Editing a minibinder against a cyprinoid phospholipid scramblase

The starting design is a helical minibinder of 82 residues, modelled against a phospholipid scramblase from Cyprinoidei. Its second, third and fourth helices sit against two largely hydrophobic target loops and a neighbouring helical patch.

Starting binder: MSEKIWSLSREQRRYLRVNYQYAKKNGPASSKAEFLAELRAGLAELKAAGTYSEEEIAAAELLIEVVEALSDEEFEEFMARA

Target, possibly one domain of the protein: MLPETCLSPLEVTAMLSSPNPYHYPSQLEGLTRIERLFVFRDHPECIEVCCEVQPNRSYSVKDDSGNKVFSVTEADDCCGSQYAERFFVMNVTDNLNREVIRLVHPSVCTRCSSHELEVQSPPGTPIGYVRQNWHILLPKFTVENERGEPEFKIMGPSVFWTCCTDVNFELVPLNAAAVERSFGRIINPSYWAGPNPGANFVLEFPSSLQVKMKATVLGACILIHNMYYENKQ

Co-folded model of the target and the binder:
């Protein structure tokens, strides 16, 4: 029998198979075990709507228990509407009011970029990108890491949003051309029987997905809402 | 404006506008004729893939039919709406 310092082959395998030990700042550590997030589009209070004041867009992000994990708030438009039709910057704060993620949709002022979204954490430090793979009938996106390397794809439904059905944007491996196998999704539910009823989106991904990629999927959700669910006036 | 527009849902109309604005900005299509060519090529691709339902194919055909029915002027007006 081996002495006290020996690990079994199974224990060694488990240690080597552990999720990536690379830690991001403590602000994102709360995402490590999360497999599901609920995104709510906040609505202005009735008095603000009645006075025709248009506050900046905001979202609330909740876990399975209904606890608010993040607040997402649109920053003021510093470049002006004349440069970009759908430009935005979103600040993501945690429940301690720390700005932990910044979402940047490029404008004409930053037109040298080929991606539709840059996700930063902490603000100023890129951790992921979303590139649109334009197709006339299929909303398709590539999720990239901070080095611009593809990690996976997001495959939207064929063109055909109808009322009363869920709309799914599937997270699929890069090599899923012939056989599609989704490992997660961004859902715009018609009816949601689970926790947090009334969510505009439900994000599902495996707990083993890297935290930076979970944050990037949240960013992709906000981008998809901006592109397809919020029309300009 | 063509009455065939009423055949599209609000979501389908939004999708057409998003895609035309992208195509116009990035160069694949800047006119009705070019956009229709892209739609027809996309439909052919969906049919060749063989993984899409008859309902999905019919919905893509409806988009083409609606766009075809618009004059060039009506098309640009439709695509410019919020």
């Amino acid at each position: 029998m081996l002495p006290e310092t020996c690990l079994s082959p199974l224990e060694v395998t488990a240690m080597l198979s552990s999720p990536n030990p690379y830690h991001y700042p403590s602000q994102l550590e709360g995402l490590t075990r999360i497999e599901r997030l609920f995104v709510f589009r906040d609505h202005p209070e009735c008095i603000e709507v009645c006075c025709e004041v248009q506050p900046n867009r905001s979202y609330s992000v909740k876990d399975d228990s209904g606890n608010k994990v993040f607040s997402v708030t649109e920053a003021d438009d510093c470049c002006g509407s004349q440069y970009a039709e759908r430009f935005f910057v979103m600040n993501v704060t945690d429940n301690l009011n720390r700005e932990v993620i910044r979402l940047v949709h490029p404008s004409v002022c930053t037109r040298c970029s080929s991606h539709e979204l840059e996700v930063q954490s902490p603000p100023g430090t890129p951790i992921g990108y979303v590139r649109q793979n334009w197709h006339i009938l299929l909303p398709k996106f590539t999720v990239e890491n901070e080095r611009g390397e593809p990690e996976f794809k997001i495959m939207g439904p064929s063109v055909f949003w109808t009322c009363c059905t869920d709309v799914n944007f599937e997270l699929v491996p890069l090599n899923a051309a012939a056989v599609e196998r989704s490992f997660g999704r961004i859902i715009n539910p018609s009816y949601w029987a689970g926790p947090n009823p009334g969510a505009n989106f439900v994000l599902e991904f495996p707990s083993s997905l890297q935290v930076k990629m979970k944050a990037t999927v949240l960013g992709a959700c906000i981008l998809i809402h901006n592109m397809y669910y919020e029309n300009k006036q | 404006m063509s009455e065939k527009i009423w055949s599209l849902s609000r979501e389908q109309r939004r999708y057409l506008r998003v895609n035309y604005q992208y195509a116009k900005k990035n160069g694949p299509a800047s006119s009705k004729a070019e956009f229709l060519a892209e739609l027809r090529a996309g439909l052919a691709e969906l049919k060749a893939a063989g993984t899409y339902s008859e309902e999905e194919i019919a919905a893509a055909e409806l988009l083409i039919e609606v766009v075809e029915a618009l004059s060039d002027e009506e098309f640009e007006e439709f695509m410019a709406r919020a």

Binder helix 2 lies between the target's Trp134–Pro139 loop and Tyr228. Helix 3 covers target Ile136 to Leu138, while helix 4 reaches the Ser158–Trp161 loop. Binder positions run up to 82, and every higher number here belongs to the target. All structures and effects on binding are computed, with none measured. Each design is compared with the parent, the best design up to that point, and its edits are kept only if it ranks better.

1. What does p.Tyr15Phe do to a helix 2 residue whose ring lies among hydrophobic target residues and which hydrogen-bonds to the backbone of Ile136, Leu137 and Leu138? The design ranks better and becomes the parent. Phe15 loses those bonds but stays against Ile136 to Pro139, Trp161 and Tyr228, while binder Asn19 gains bonds to the His135 and Ile136 backbone. The ring appears to matter more than the hydroxyl, which can be costly to bury.

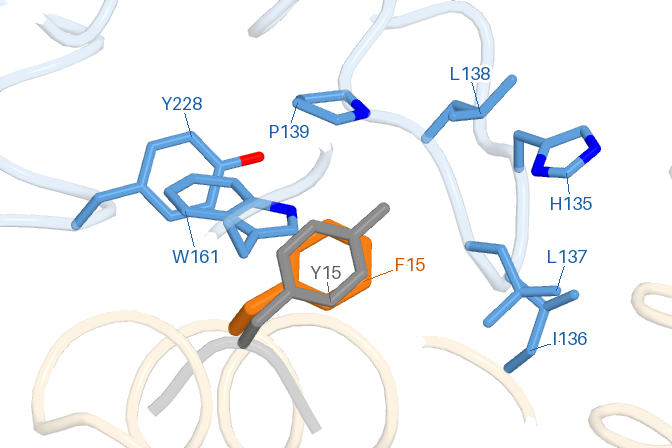
The p.Tyr15Phe edit, old side chain gray and new orange, with target residues including Ile136, Leu137 and Tyr228 in blue. Throughout, dashed lines are the polar contacts of just the one model drawn; the text follows the consensus of the predictions, so the two can differ.

2. One helical turn along, Asn19 now bonds to the backbone of target His135 and Ile136; how does p.Asn19His fare? The modelled interaction gets stronger, and the edit is kept. His19 retains the His135 bond and also touches and hydrogen-bonds to Tyr228. In this parent, its polar ring may help by bridging the target's loop and helix.

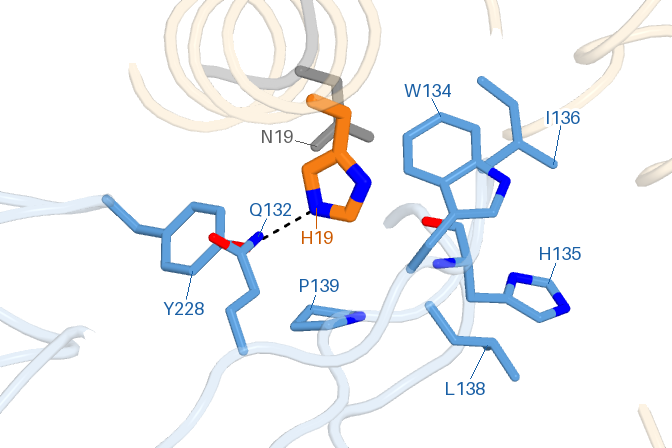
The p.Asn19His edit with target His135, Ile136 and Tyr228.

3. What follows from p.Leu63Asp, where the helix 4 leucine rests against target Phe160? It is expected to reduce affinity, so the parent stays. Asp63 only grazes Leu137. A carboxylate probably suits these hydrophobic surroundings poorly, since it sheds water without finding a charged partner.

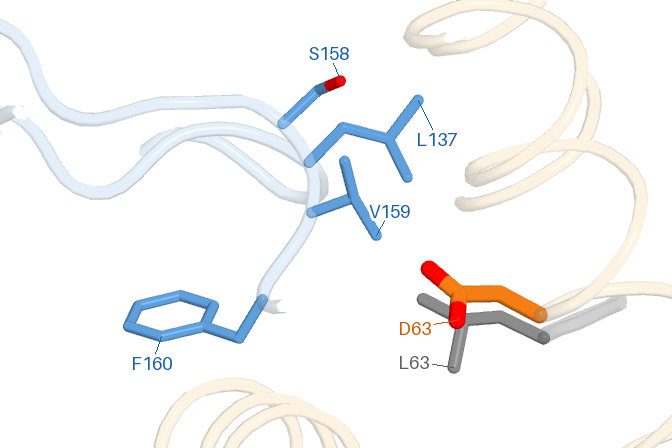
The p.Leu63Asp edit with target Leu137, Val159 and Phe160.

4. Binder Glu38 touches target Ile136, and Glu56 hydrogen-bonds to Ser158; what does p.Glu38Lys + p.Glu56Asp change? The ranking is about the same, and neither edit is kept. Lys38 still touches Ile136, and Asp56 still bonds to Ser158. Position 38 may contribute mainly through its carbon chain, which both residues offer despite their opposite charges.

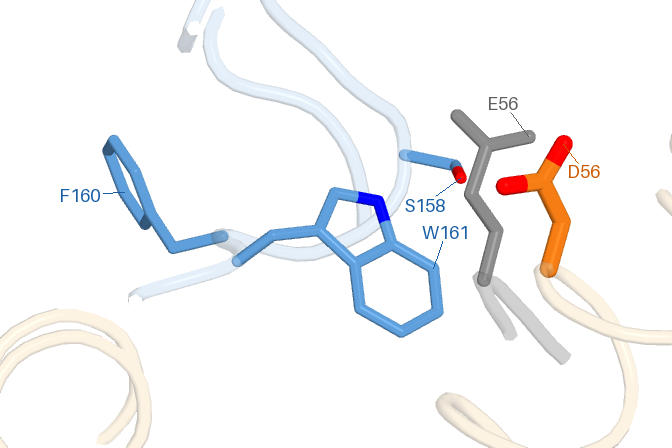
The p.Glu56Asp edit with target Ser158, Phe160 and Trp161.

5. How does p.Glu11Leu + p.Glu55Gln + p.Ala82Asn fare, when Glu11 touches target Trp161 and Tyr229, Glu55 has no lasting partner, and terminal Ala82 brushes Glu85 and Gln233? It ranks better, and all three edits carry forward. Leu11 meets Phe160 and Tyr229, Gln55 lies against Trp161, and Asn82 touches Lys232 and bonds to the Gln233 backbone. Removing charges beside aromatic rings plausibly helps, though no single edit can take the credit.

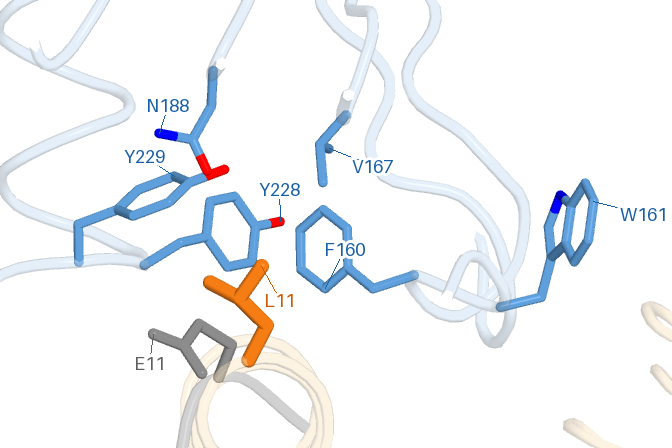
The p.Glu11Leu edit with target Phe160, Trp161 and Tyr229.

6. With His19 bridging target His135 and Tyr228, and Leu63 now against Val159, what comes of p.His19Asn + p.Leu63Thr? The pair is expected to enhance affinity and gives the new parent. Asn19 bonds to the His135 and Ile136 backbone and, through its own backbone, to Trp134; Thr63 only skims Val159. Because histidine ranked above asparagine earlier, the gain may come from Thr63 or from the altered surroundings.

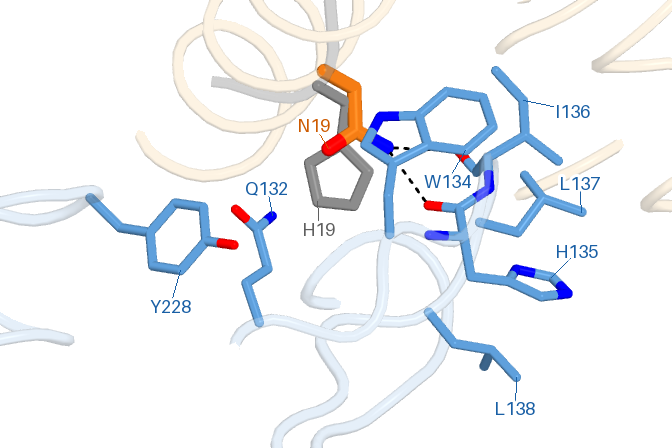
The p.His19Asn edit with target Trp134, His135, Ile136 and Tyr228.

7. Does p.Glu68Lys matter, at a helix 4 position with no regular target contact? The modelled interaction is essentially unchanged, and the parent stays. Lys68 finds no partner either, so the charge reversal is probably too remote to count.

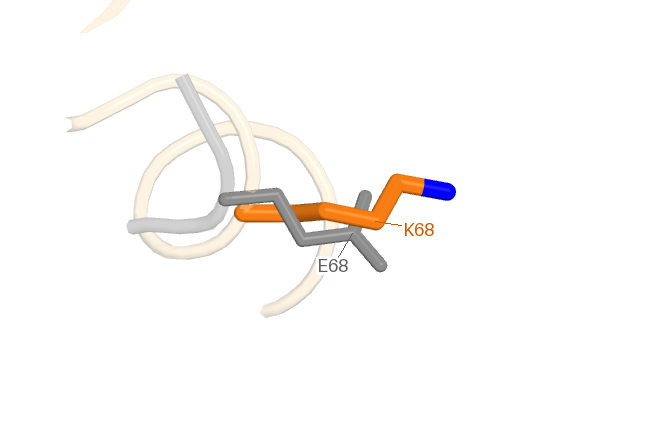
The p.Glu68Lys edit, with no target residue near enough to draw.

8. Binder Gln12 bonds to the target's Val159 backbone and touches Phe160, Arg14 lies against Tyr228, and Phe35 covers Ile136; what does p.Gln12Tyr + p.Arg14Ser + p.Phe35Val do? It ranks far worse and is dropped. Tyr12 keeps Phe160 but loses the bond, Val35 no longer reaches the target, and the binder shifts, although Ser14 bonds to the Tyr228 backbone. Losing a polar anchor along with cover for Ile136 may be responsible, but the edits cannot be separated.

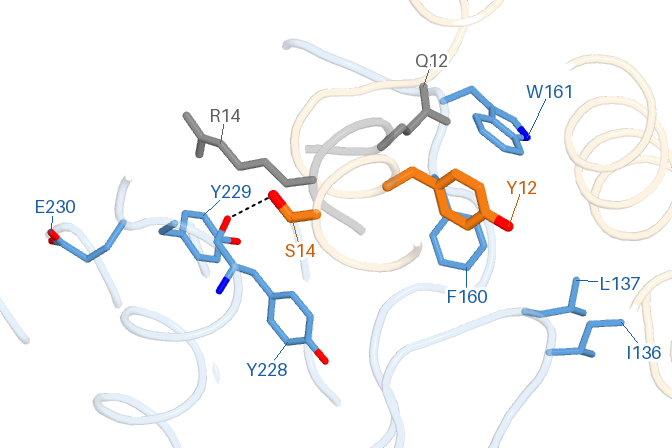
The p.Gln12Tyr + p.Arg14Ser edits with target Phe160, Trp161 and Tyr228.

9. What happens with p.Ala60Val, where the helix 4 alanine sits against target Leu137? The modelled interaction gets weaker, so alanine stays. Val60 still touches Leu137, but binder Gln12 loses its bond to Val159, and Leu46 loses contact with Leu138. The branched side chain may crowd a snug site and displace its neighbours.

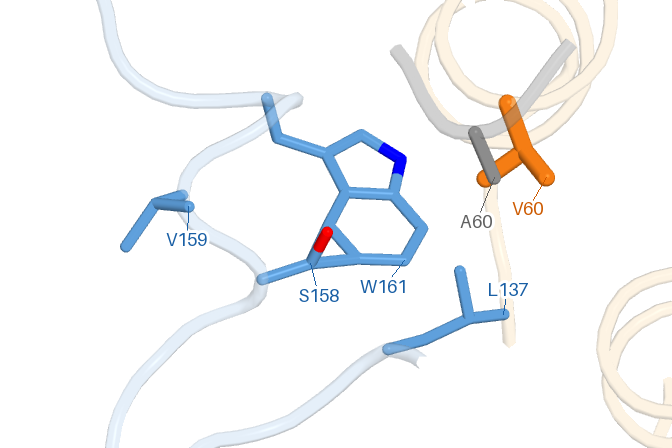
The p.Ala60Val edit with target Leu137, Ser158 and Val159.

10. In helix 3, Leu39 helps cover target Ile136; how does p.Leu39Met compare? It ranks about level with the parent and is not kept. Met39 touches the same residue, suggesting that a flexible hydrophobic chain of similar size can do the same job.

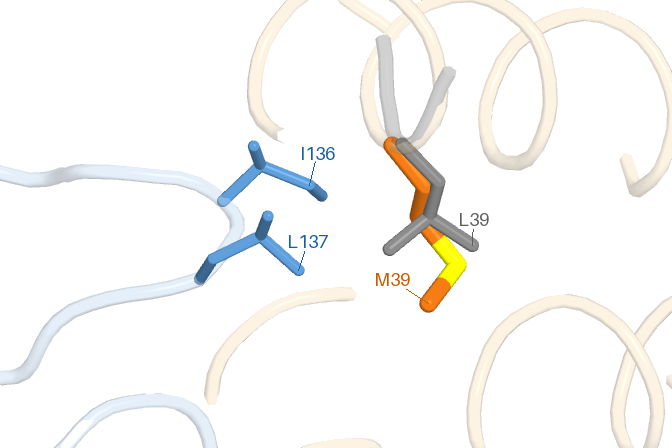
The p.Leu39Met edit with target Ile136 and Leu137.

11. What is the effect of p.Gln55Met, where glutamine lies against target Trp161? Predicted affinity hardly moves, and Gln55 stays. Methionine also rests on Trp161, so a long, uncharged side chain may suffice, whether polar or not.

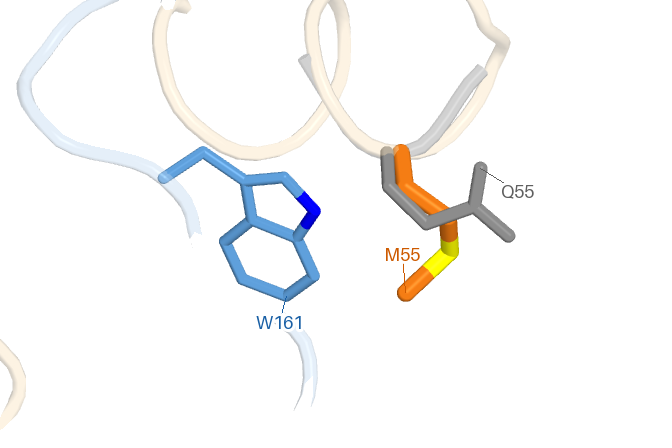
The p.Gln55Met edit with target Trp161.

12. Binder loop residue Tyr52 touches target Leu138, while Gln55 touches Trp161; what comes of p.Tyr52Val + p.Gln55Val? The pair is expected to reduce affinity greatly and is discarded. Neither valine holds a target contact, and binder Phe15 loses Ile136. Valine seems too short to span these gaps, though each edit's share of the loss is unknown.

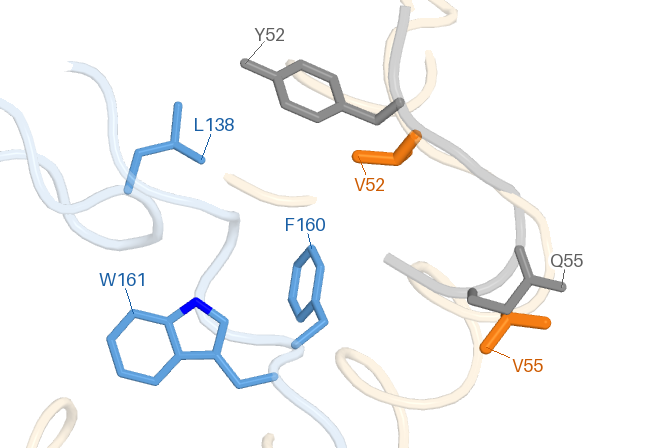
The p.Tyr52Val + p.Gln55Val edits with target Leu138, Phe160 and Trp161.

13. How does p.Lys25Leu fare at a helix 2 position that only brushes target Thr110? The ranking is much the same, and lysine is retained. Leu25 makes only glancing contact with Arg111, so there is probably little surface for it to bury.

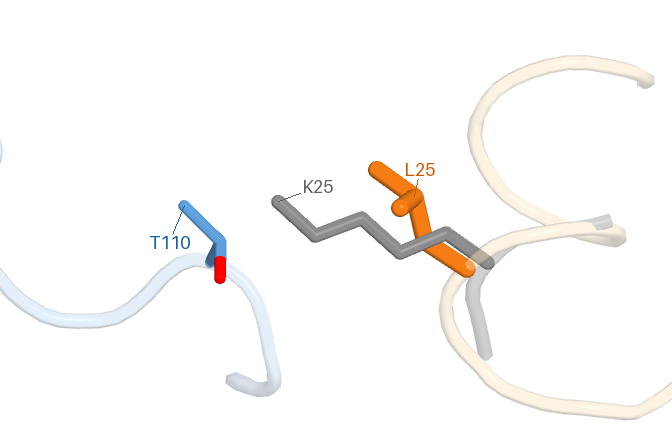
The p.Lys25Leu edit with target Thr110.

14. Leu11 touches target Phe160, Tyr228 and Tyr229, Asn19 bonds along Trp134 to Ile136, and Leu46 meets Leu137 and Leu138; what does p.Leu11Glu + p.Asn19Phe + p.Leu46Met do? The modelled interaction gets much weaker, and the parent stands. The binder shifts: Glu11 touches Trp161, Met46 touches Leu137 and Phe160, and Phe19 spreads along the Trp134 loop without hydrogen bonds. Broad contact apparently fails to replace those bonds, although the other two edits may contribute.

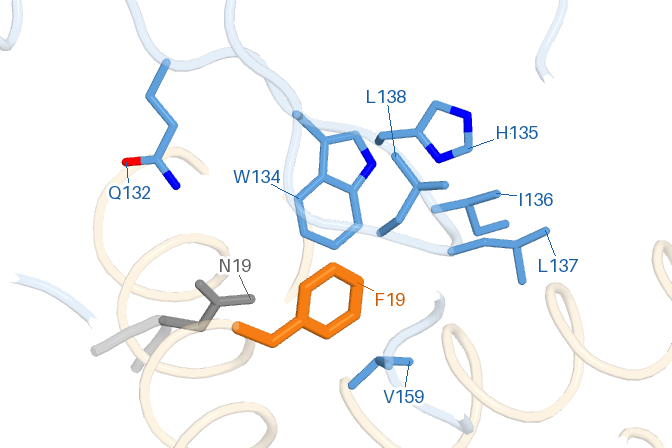
The p.Asn19Phe edit with target Trp134 to Leu138 and Val159.

15. With Arg14 against target Tyr228 and Tyr22 against Trp134, what follows from p.Arg14Asn + p.Tyr22Glu? The design ranks worse and is dropped. Asn14 bonds to the Tyr228 backbone, and Glu22 bonds to His115 and Gln132 while still touching Trp134. These new bonds compete with water and may not repay the loss of larger side chains against the target's rings.

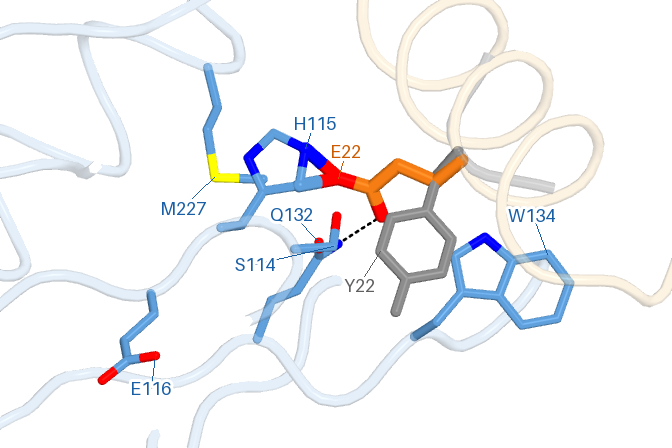
The p.Tyr22Glu edit with target His115, Gln132 and Trp134.

16. What does p.Ala60Tyr do to the alanine facing target Leu137? It is expected to reduce affinity sharply and is not kept. Tyr60 reaches Leu137, Val159 and Phe160, but binder Leu11 and Phe15 both lose Phe160. Together with the valine result, this suggests that the more bulk position 60 carries, the more it disturbs nearby contacts.

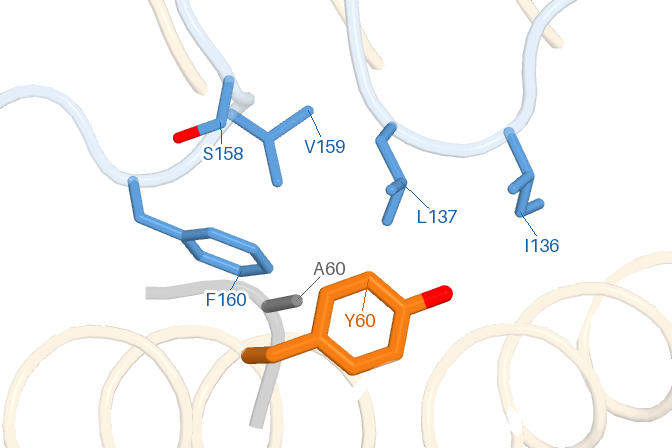
The p.Ala60Tyr edit with target Leu137, Val159 and Phe160.

17. Terminal Asn82 now only grazes target Gln233; does p.Asn82Gln make a difference? The modelled interaction stays about as strong, and asparagine remains. The longer Gln82 settles against Gln233, but contact between two chain ends, both probably mobile, may be worth little.

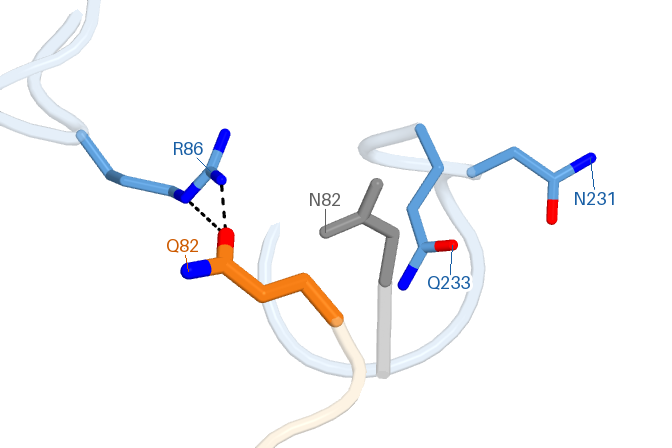
The p.Asn82Gln edit with target Arg86, Asn231 and Gln233.

18. How does p.Asn19Phe fare alone, replacing the residue that bonds to target Trp134, His135 and Ile136? It ranks far worse, so Asn19 stays. Phe19 makes no hydrogen bonds and lies against Leu137, Leu138 and Pro139; the binder shifts, and Gln12 loses its Val159 bond. This edit alone is thus enough for a large predicted loss. Since histidine is accommodated here, the likely problem is a larger ring that cannot bond to the loop.

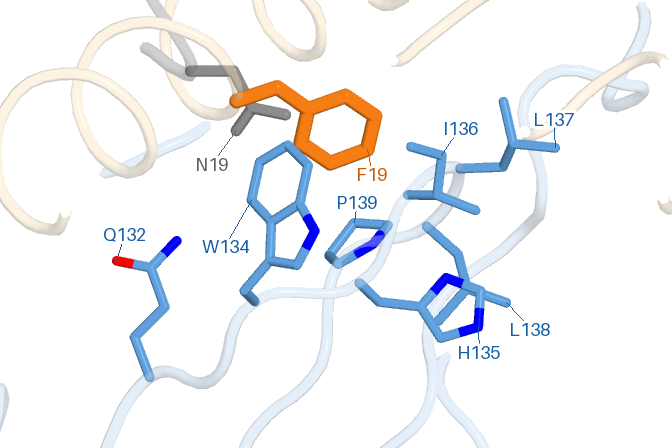
The p.Asn19Phe edit with target Gln132 and Trp134 to Pro139.

The best design overall is design 6, which ranks far better than the start and has a confidently predicted interface. It carries p.Glu11Leu + p.Tyr15Phe + p.Glu55Gln + p.Leu63Thr + p.Ala82Asn, with position 19 back at asparagine.

Final binder: MSEKIWSLSRLQRRFLRVNYQYAKKNGPASSKAEFLAELRAGLAELKAAGTYSEQEIAAAELTIEVVEALSDEEFEEFMARN

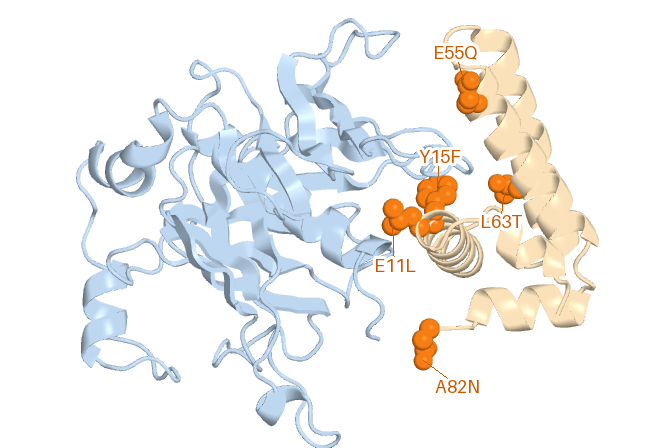
The final complex, target pale blue and binder pale orange, with side chains that differ from the start as orange spheres.

Against this target, the predictions favor a hydrophobic face held in register by hydrogen bonds to loop backbones. At its centre, binder Phe15 touches both target loops and Tyr228, and is preferred to tyrosine. Position 19 calls for a hydrogen-bonding side chain, asparagine or histidine, at the His135 backbone, while Gln12 secures the other loop at Val159.

Around this centre, the favored designs cover target Ile136 with Phe35 and leucine or methionine at 39, Leu138 with Leu46 and Tyr52, and Trp134 with Tyr22. They also keep Arg14 against Tyr228 and place uncharged side chains at 11 and 55, beside Phe160 and Trp161. Most of these preferences rest on combined edits and are less certain. Position 60 does best small, as alanine.

The predictions argue against phenylalanine at 19, bulk at 60, aspartate at 63, and shortening 52 and 55 together. The edits tried at the outlying positions 25 and 68, and glutamine at 82, make little predicted difference.